The target is a DUF3874 domain-containing protein from Segatella copri.

Target sequence: MDKKFEQISPIKQCFLQVFEPASTPEMGEYLMAAAIFDILKQKFGSSLQVSRIQKLGRELQNIEGLKNQRTRFGTEYLVVRK

Starting antibody Fv, with heavy (HC) and light (LC) chains each numbered sequentially: VH: EVQLVQSGAEVKKPGASVKVSCKASGYNILYYLVYWVRQAPGQGLEWIGEIFGLLGLTNFNEKFKSRATLTVDTSTSTAYLELSSLRSEDTAVYYCARGYNMDYWGQGTLVTVSS VL: DIQMTQSPSSLSASVGDRVTITCKASQNIDDYLAWFQQKPGKAPKGLIYSASILQSGVPSRFSGSGSGTDFTLTISSLQPEDFATYYCQQSGGSEDTFGQGTKVEIK

This is the structural model for those sequences.
């Protein structure tokens, strides 16, 4: 087994401390990737280890069960804020 | 909870400008798109444009692009639509709405343009 | 620009009826289609987005289907509070456009 599957990336760890994937709109809300990035930067600062929103977007695409939709201004993710 | 409260009705003469406000409460206005839609009396809905305050990004219906300005004031949690060079056909109820899916709507602002 | 054509423009129905309303897009919009309900003197209310996903708090008698250019809103058993005007809206192009509306009236 590839040991990478045993570790949660720093970005995913930070995200899961603040948010969790919502399975339906009833359970949560869509939030822009840029807004998620701003919230995480405010809470974790440099500990987030991400300086660019595109890297956050790629990491969020790898979270199982995290639904998304495209908008003209970027991707939104269906989340519950803890 | 989440609310959008718009400014009151306006009566304007042709050639004037109007500035409609949309005060958001219960959330951070920067984190969600604000949509602007209007409806002339007895008519359907017409999209004017949208703004994402966090990044300062806007998109407009080409029909309005030369006359419309969208802004967000974070200190007052308020979005604004300014429409200049008003004509009688601009008489409508103007609505703001939140988010890509327009899950919350303001109550509407009637703008009447008459001589 | 993408035009949206709703059918019918109006209809009369009774409580308990199954109602269907259609929207056609002038070009492919994938599933970037939403449905709204509006009562006289009120702001519109979102019902369905992404062609088929119910907005929060919307009763399960409402459903949406379709993709590409042909879309349908269905009310399985019409209730007194469902008499309203319904609009579709596309967000698949560079600009949003609404259908012209369908007025659902009491028979």
């Amino acid at each position: 087994m590839d040991k990478k599957f045993e570790q949660i990336s720093p970005i995913k760890q930070c995200f899961l401390q603040v948010f969790e994937p919502a399975s339906t709109p009833e359970m949560g809300e869509y939030l822009m990737a840029a807004a998620i990035f701003d919230i995480l930067k405010q809470k974790f600062g440099s500990s987030l280890q991400v300086s660019r929103i595109q890297k956050l977007g790629r990491e969020l695409q790898n979270i199982e069960g995290l639904k998304n939709q495209r908008t003209r201004f970027g991707t939104e993710y269906l989340v519950v804020r803890k | 909870e989440v609310q959008l409260v718009q400014s009151g009705a306006e009566v304007k003469k042709p050639g004037a400008s109007v500035k409609v406000s949309c005060k958001a409460s219960g959330y951070n206005i920067l984190y969600y798109l604000v949509y602007w839609v209007r409806q002339a009396p007895g008519q359907g809905l017409e999209w004017i444009g949208e703004i994402f305050g966090l990044l300062g990004l806007t998109n407009f219906n080409e029909k309005f692009k030369s006359r419309a300005t969208l802004t967000v004031d974070t200190s007052t949690s308020t979005a604004y639509l300014e429409l200049s060079s008003l004509r009688s056909e601009d008489t409508a109820v103007y609505y703001c709405a939140r988010g890509y899916n327009m899950d919350y709507w303001g109550q509407g602002t009637l703008v009447t343009v008459s001589s | 620009d993408i035009q949206m054509t709703q059918s019918p423009s109006s209809l009369s129905a009774s409580v308990g009826d199954r109602v269907t309303i259609t929207c056609k897009a002038s070009q492919n919009i994938d599933d970037y289609l939403a449905w709204f309900q509006q009562k006289p003197g009120k702001a519109p209310k979102g019902l369905i987005y992404s062609a088929s996903i119910l907005q929060s708090g919307v009763p399960s008698r409402f459903s949406g289907s379709g993709s590409g250019t042909d879309f349908t809103l269905t009310i399985s058993s019409l209730q007194p509070e469902d008499f309203a005007t319904y609009y579709c809206q596309q967000s698949g192009g560079s600009e949003d456009t609404f259908g012209q509306g369908t007025k659902v009236e009491i028979k």

All structures and binding outcomes below are computed, not measured.

## Variant 1

The predicted outcome of HC Leu33Met/Tyr100His is a gain in binding. HC Met33 keeps the leucine's packing on target Phe73 but loses target Met32, while HC His100 keeps target Thr71 but loses target Gln69. These contacts do not explain the gain, and neither mutation can be credited alone. Both enter the template, the best design so far.

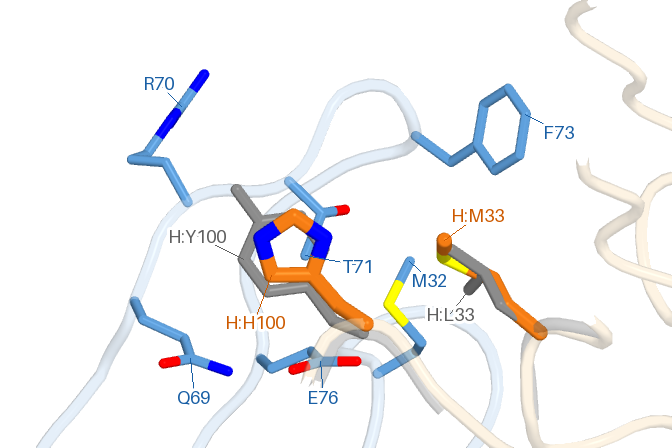
HC Leu33Met/Tyr100His near target Met32, Thr71 and Phe73, with old side chains gray, new ones orange and target residues blue. Each close-up shows one of several predicted models, with close polar atoms joined by dashes; only those that persist from model to model count as bonds in the text.

## Variant 2

The LC Tyr32Ser variant is modelled to bind more strongly than the template. The CDR-L1 tyrosine only grazes target Arg70, and serine makes no lasting contact. Removing a bulky, little-used ring may ease the fit, although no new contact shows this. The mutation is kept.

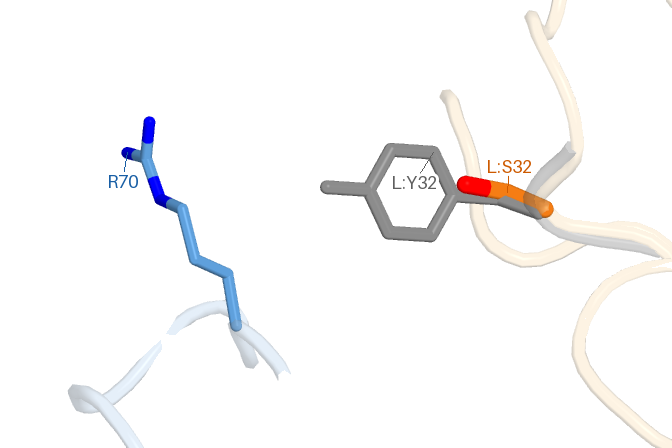
LC Tyr32Ser beside target Arg70.

## Variant 3

LC Asp96Tyr is a predicted loss for binding. In CDR-L3, a salt bridge to target Arg72 gives way to packing, and LC Glu95 loses its backbone hydrogen bond to that arginine. Added packing by HC Asn59 and His100 apparently cannot replace the charge pairing. The template stands.

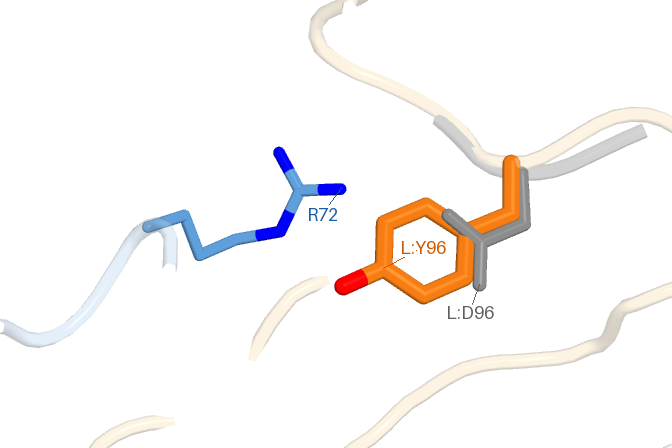
LC Asp96Tyr beside target Arg72.

## Variant 4

With HC Phe52Tyr/LC Glu95Gln, the Fv is expected to bind much as before. The CDR-H2 tyrosine preserves packing on target Met32, Ala34 and Phe73 and adds a hydrogen bond to the backbone of target Ala35. LC Gln95 loses the backbone hydrogen bond to target Arg72. The effects may be small or may cancel, and neither mutation is kept.

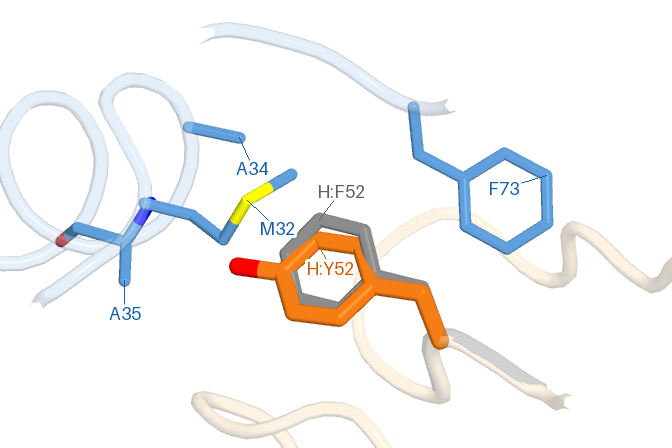
HC Phe52Tyr near target Met32, Ala34, Ala35 and Phe73.

## Variant 5

Given LC Tyr49Gln/Gly93Gln, the variant is expected to roughly equal the template, which is retained. Framework position LC 49 largely withdraws from target Pro25 and Tyr30, and LC 93 and 95 lose backbone hydrogen bonds to target Arg72. LC Ile53 now packs on target Pro25, perhaps compensating in part.

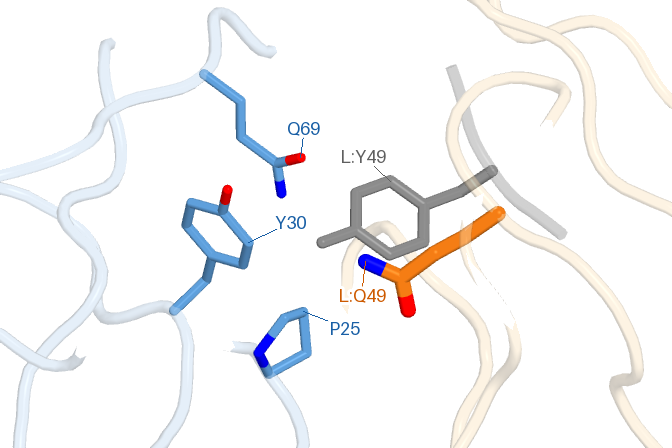
LC Tyr49Gln near target Pro25, Tyr30 and Gln69.

## Variant 6

For HC His100Ser/LC Ser91Asp, predicted affinity falls, and the pair is dropped. In CDR-H3, serine trades packing on target Thr71 for hydrogen bonds to target Gln69 and Glu76, while HC Asn101 loses its bond to target Gln69. LC Asp91, like the serine it replaces, only skims target Arg72. Lost packing or a poorly paired charge could be responsible.

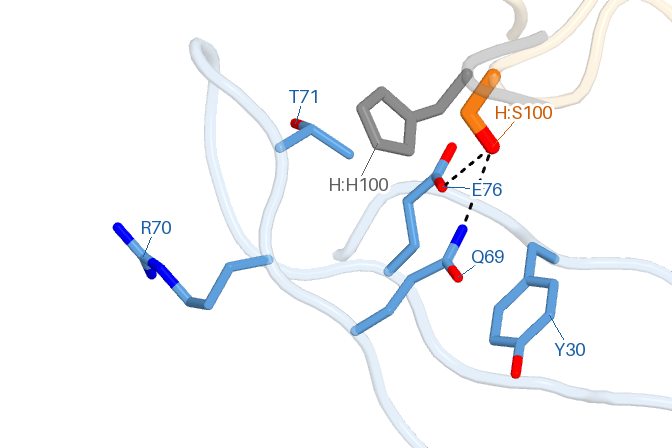
HC His100Ser near target Gln69, Thr71 and Glu76.

## Variant 7

The computed outcome of HC Leu55Pro/LC Glu95Gly is a large loss of binding. Proline gives up the leucine's packing on target Ala34 and may strain CDR-H2. Glycine preserves the backbone hydrogen bond to target Arg72, but removes a nearby negative charge and may loosen CDR-L3. Although HC Met33 gains target Thr71, the pair is discarded.

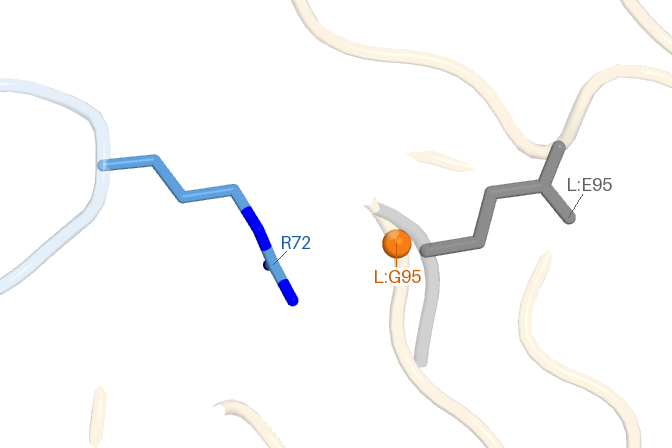
LC Glu95Gly beside target Arg72.

## Variant 8

The LC Ser94Asp/Asp96Tyr variant is predicted to bind more weakly and is set aside. LC Asp94 keeps the backbone hydrogen bond to target Arg72, but the LC 96 salt bridge and LC Glu95 backbone bond disappear. HC Asn59 shifts from target Phe73 to Arg72. Together with variant 3, this suggests that the carboxylate's placement matters more than the loop's net charge.

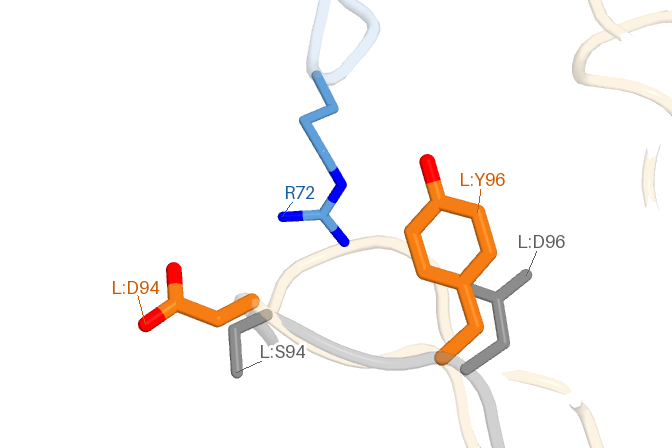
LC Ser94Asp/Asp96Tyr beside target Arg72.

## Variant 9

HC Phe52Tyr alone is computed to be about neutral for binding and is not adopted here. The ring still packs on target Met32 and Phe73 but leaves target Ala34, and the hydrogen bond seen in variant 4 is absent. The hydroxyl appears tolerated but offers no evident benefit.

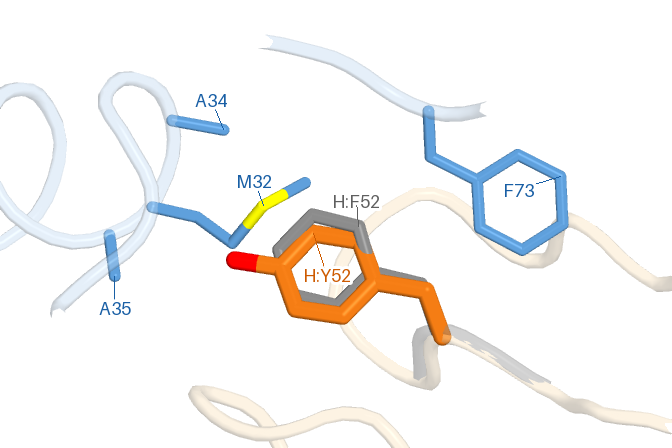
HC Phe52Tyr near target Met32, Ala34, Ala35 and Phe73.

## Variant 10

With HC Leu57Thr, the Fv is expected to bind less tightly, so leucine stays. Both CDR-H2 side chains pack on target Phe73, but the shorter, more polar threonine probably covers the aromatic ring less well.

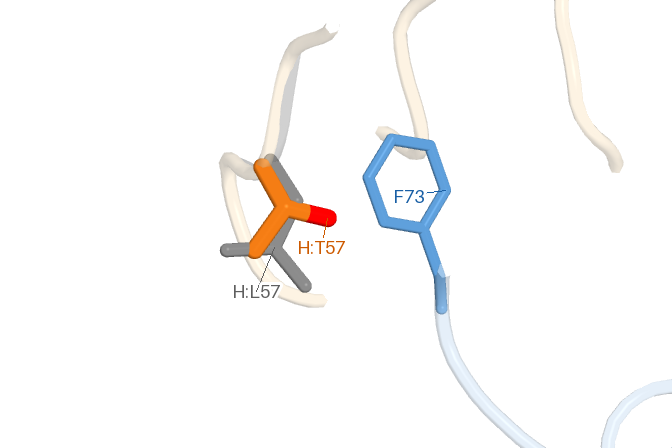
HC Leu57Thr beside target Phe73.

## Variant 11

Given HC Tyr32His/Phe52Tyr, the variant is expected to surpass the template in binding. In CDR-H1, histidine preserves the hydrogen bond to target Glu29 and packing on target Glu29 and Leu31. HC Tyr52 leaves target Ala34, HC Met33 gains target Met32 and Thr71, and HC Arg98 loses its salt bridge to target Glu29.

Because HC Phe52Tyr alone is neutral, the gain likely depends on the histidine, alone or in combination. Its smaller ring may let HC Met33 settle closer. Both mutations are carried forward.

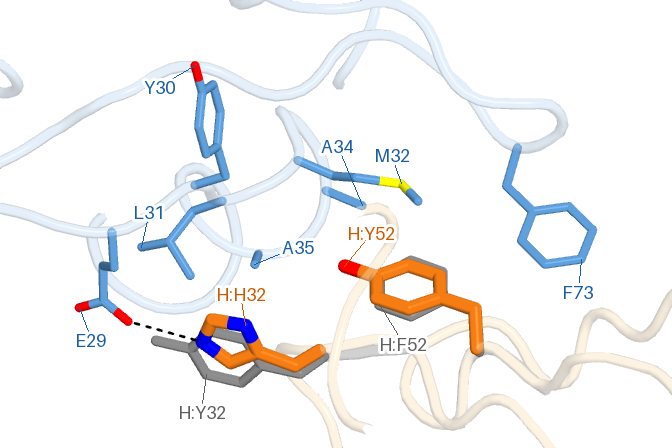
HC Tyr32His/Phe52Tyr near target Glu29, Leu31, Met32 and Phe73.

## Variant 12

For HC Thr58Ile/Asn101Arg, modelled affinity goes down, and the template is unchanged. HC 58 remains marginal to target Phe73. HC Arg101 exchanges a hydrogen bond to target Gln69 for packing on target Tyr30, and LC Glu95 loses its backbone bond to target Arg72. The short amide may suit this site better, though the mutations are not separated.

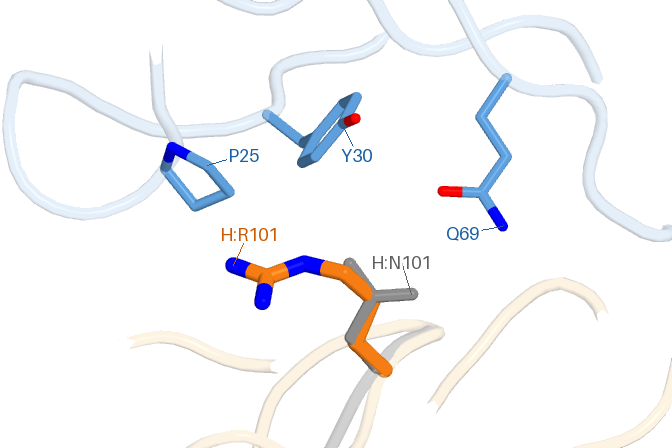
HC Asn101Arg near target Pro25, Tyr30 and Gln69.

## Variant 13

The predicted outcome of HC Tyr31Ala/Leu55Met is a large drop in binding, and neither is kept. The CDR-H1 tyrosine packs along the target helix at Ala35, Asp38 and Ile39 and hydrogen-bonds to target Asp38, whereas alanine only brushes target Leu31 and Ala35. HC Met55 retains target Ala34, making the missing ring the likelier cause. HC Met33 also loses target Met32, while HC Tyr52 gains a hydrogen bond to the target Ala35 backbone.

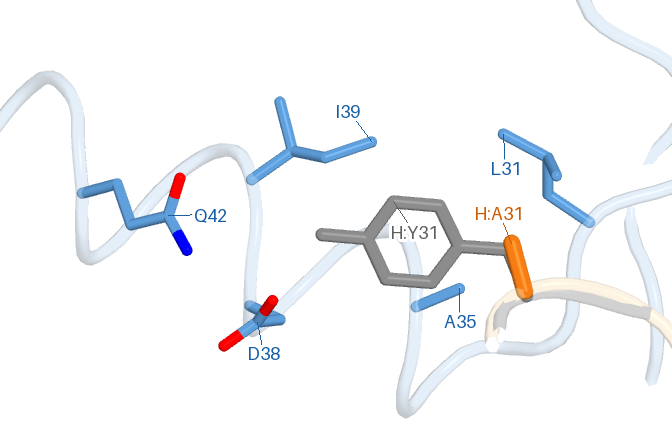
HC Tyr31Ala near target Leu31, Ala35, Asp38 and Ile39.

## Variant 14

The HC Asn28Thr/LC Ser91Phe variant is modelled to bind more weakly and is not retained. HC 28 has no persistent contact either way, and LC 91 stays marginal to target Arg72. Elsewhere, HC Met33 loses target Met32 and Thr71, and LC Tyr49 loses target Pro25. The effect seems indirect, possibly through crowding by the phenylalanine.

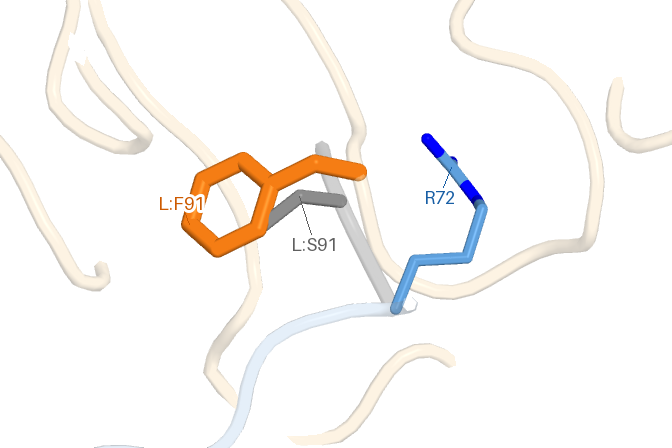
LC Ser91Phe beside target Arg72.

## Variant 15

HC Leu55Arg/His100Arg makes no real difference to predicted binding, so the template stands. HC Arg55 still packs on target Ala34, presumably through its aliphatic stem. HC Arg100 retains target Thr71, packs on and hydrogen-bonds to target Gln69, and bonds to the target Arg70 backbone. The cost of desolvating the new charges may offset these additions.

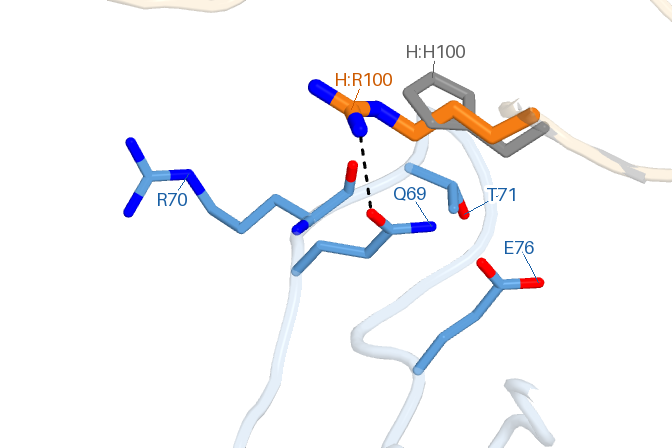
HC His100Arg near target Gln69, Arg70, Thr71 and Glu76.

## Variant 16

With HC Tyr31Gly/Tyr35Gln, the Fv is expected to bind less tightly, and the pair is dropped. Glycine replaces the helix contacts with a backbone-to-backbone hydrogen bond to target Tyr30, and HC 35 loses its faint contact with target Arg72.

The pose shifts. HC Asn28, His32 and Tyr52 form new hydrogen bonds, but HC His32 loses its bond to target Glu29 and its packing on target Leu31, and HC Leu54 leaves target Ala34. As in variant 13, HC Tyr31 appears to be an anchor.

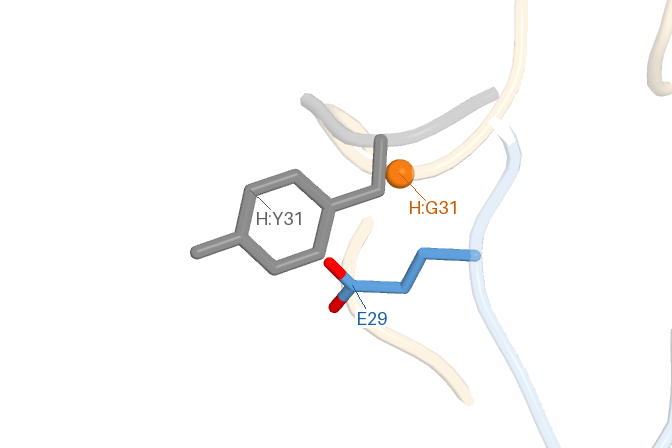
HC Tyr31Gly near target Glu29, with the old binder overlaid on the new pose.

## Variant 17

Given HC Tyr52His/Leu57Phe, the variant is expected to fall far short of the template in binding and is discarded. HC His52 loses target Phe73 and scarcely reaches target Met32, while HC Phe57 still packs on target Phe73. HC Met33 and Asn59 also lose packing, despite gains at HC Leu55 and LC Ser56. A smaller, polar ring beside a bulkier neighbor plausibly disrupts this hydrophobic cluster.

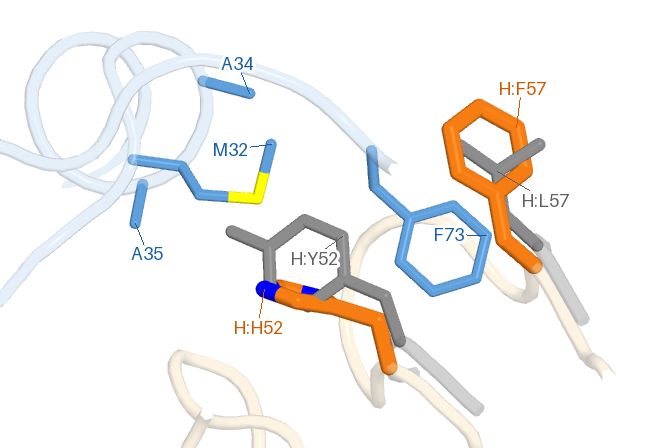
HC Tyr52His/Leu57Phe near target Met32, Ala34, Ala35 and Phe73.

## Final design and target preferences

The best design is variant 11, which carries HC Tyr32His/Leu33Met/Phe52Tyr/Tyr100His and LC Tyr32Ser. It has a confidently modelled interface and is predicted to bind far more strongly than the starting Fv.

Final sequence: VH: EVQLVQSGAEVKKPGASVKVSCKASGYNILYHMVYWVRQAPGQGLEWIGEIYGLLGLTNFNEKFKSRATLTVDTSTSTAYLELSSLRSEDTAVYYCARGHNMDYWGQGTLVTVSS VL: DIQMTQSPSSLSASVGDRVTITCKASQNIDDSLAWFQQKPGKAPKGLIYSASILQSGVPSRFSGSGSGTDFTLTISSLQPEDFATYYCQQSGGSEDTFGQGTKVEIK

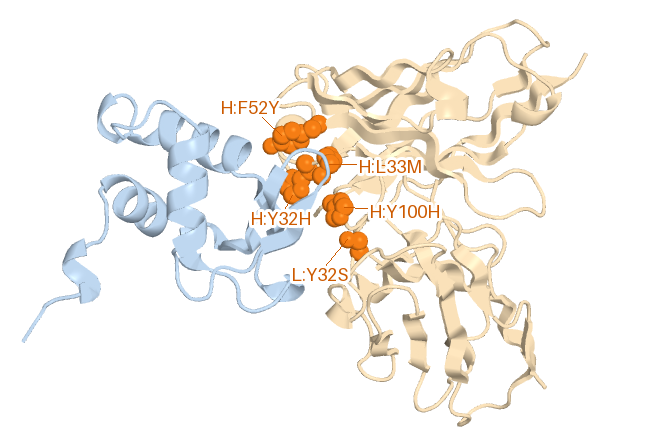
The final complex, with the target pale blue, the binder pale orange and side chains that differ from the start as orange spheres.

The predictions favor hydrophobic cover for target Met32 and Phe73, supplied by methionine at HC 33, phenylalanine or tyrosine at HC 52, and leucine at HC 57. Along the target helix from Ala34 to Ile39, they favor tyrosine at HC 31 for both packing and hydrogen bonding, supported by side chains with aliphatic length at HC 54 and 55.

Target Arg72 is best served in these models by aspartate at LC 96, alongside the HC Glu50 salt bridge and the CDR-L3 backbone. The favored polar contacts are HC His32 with target Glu29 and HC Asn101 with target Gln69. HC 100 appears to need enough bulk to reach target Thr71, while a small serine is preferred to tyrosine at LC 32.

The predictions argue against tyrosine at LC 96 and threonine at HC 57. On the weaker evidence of paired mutations, they also disfavor truncating HC 31, proline at HC 55, histidine at HC 52, and aspartate or phenylalanine at LC 91. Extra hydrogen bonds do not reliably raise predicted affinity, so preserving the packing and the salt bridges to target Arg72 comes first.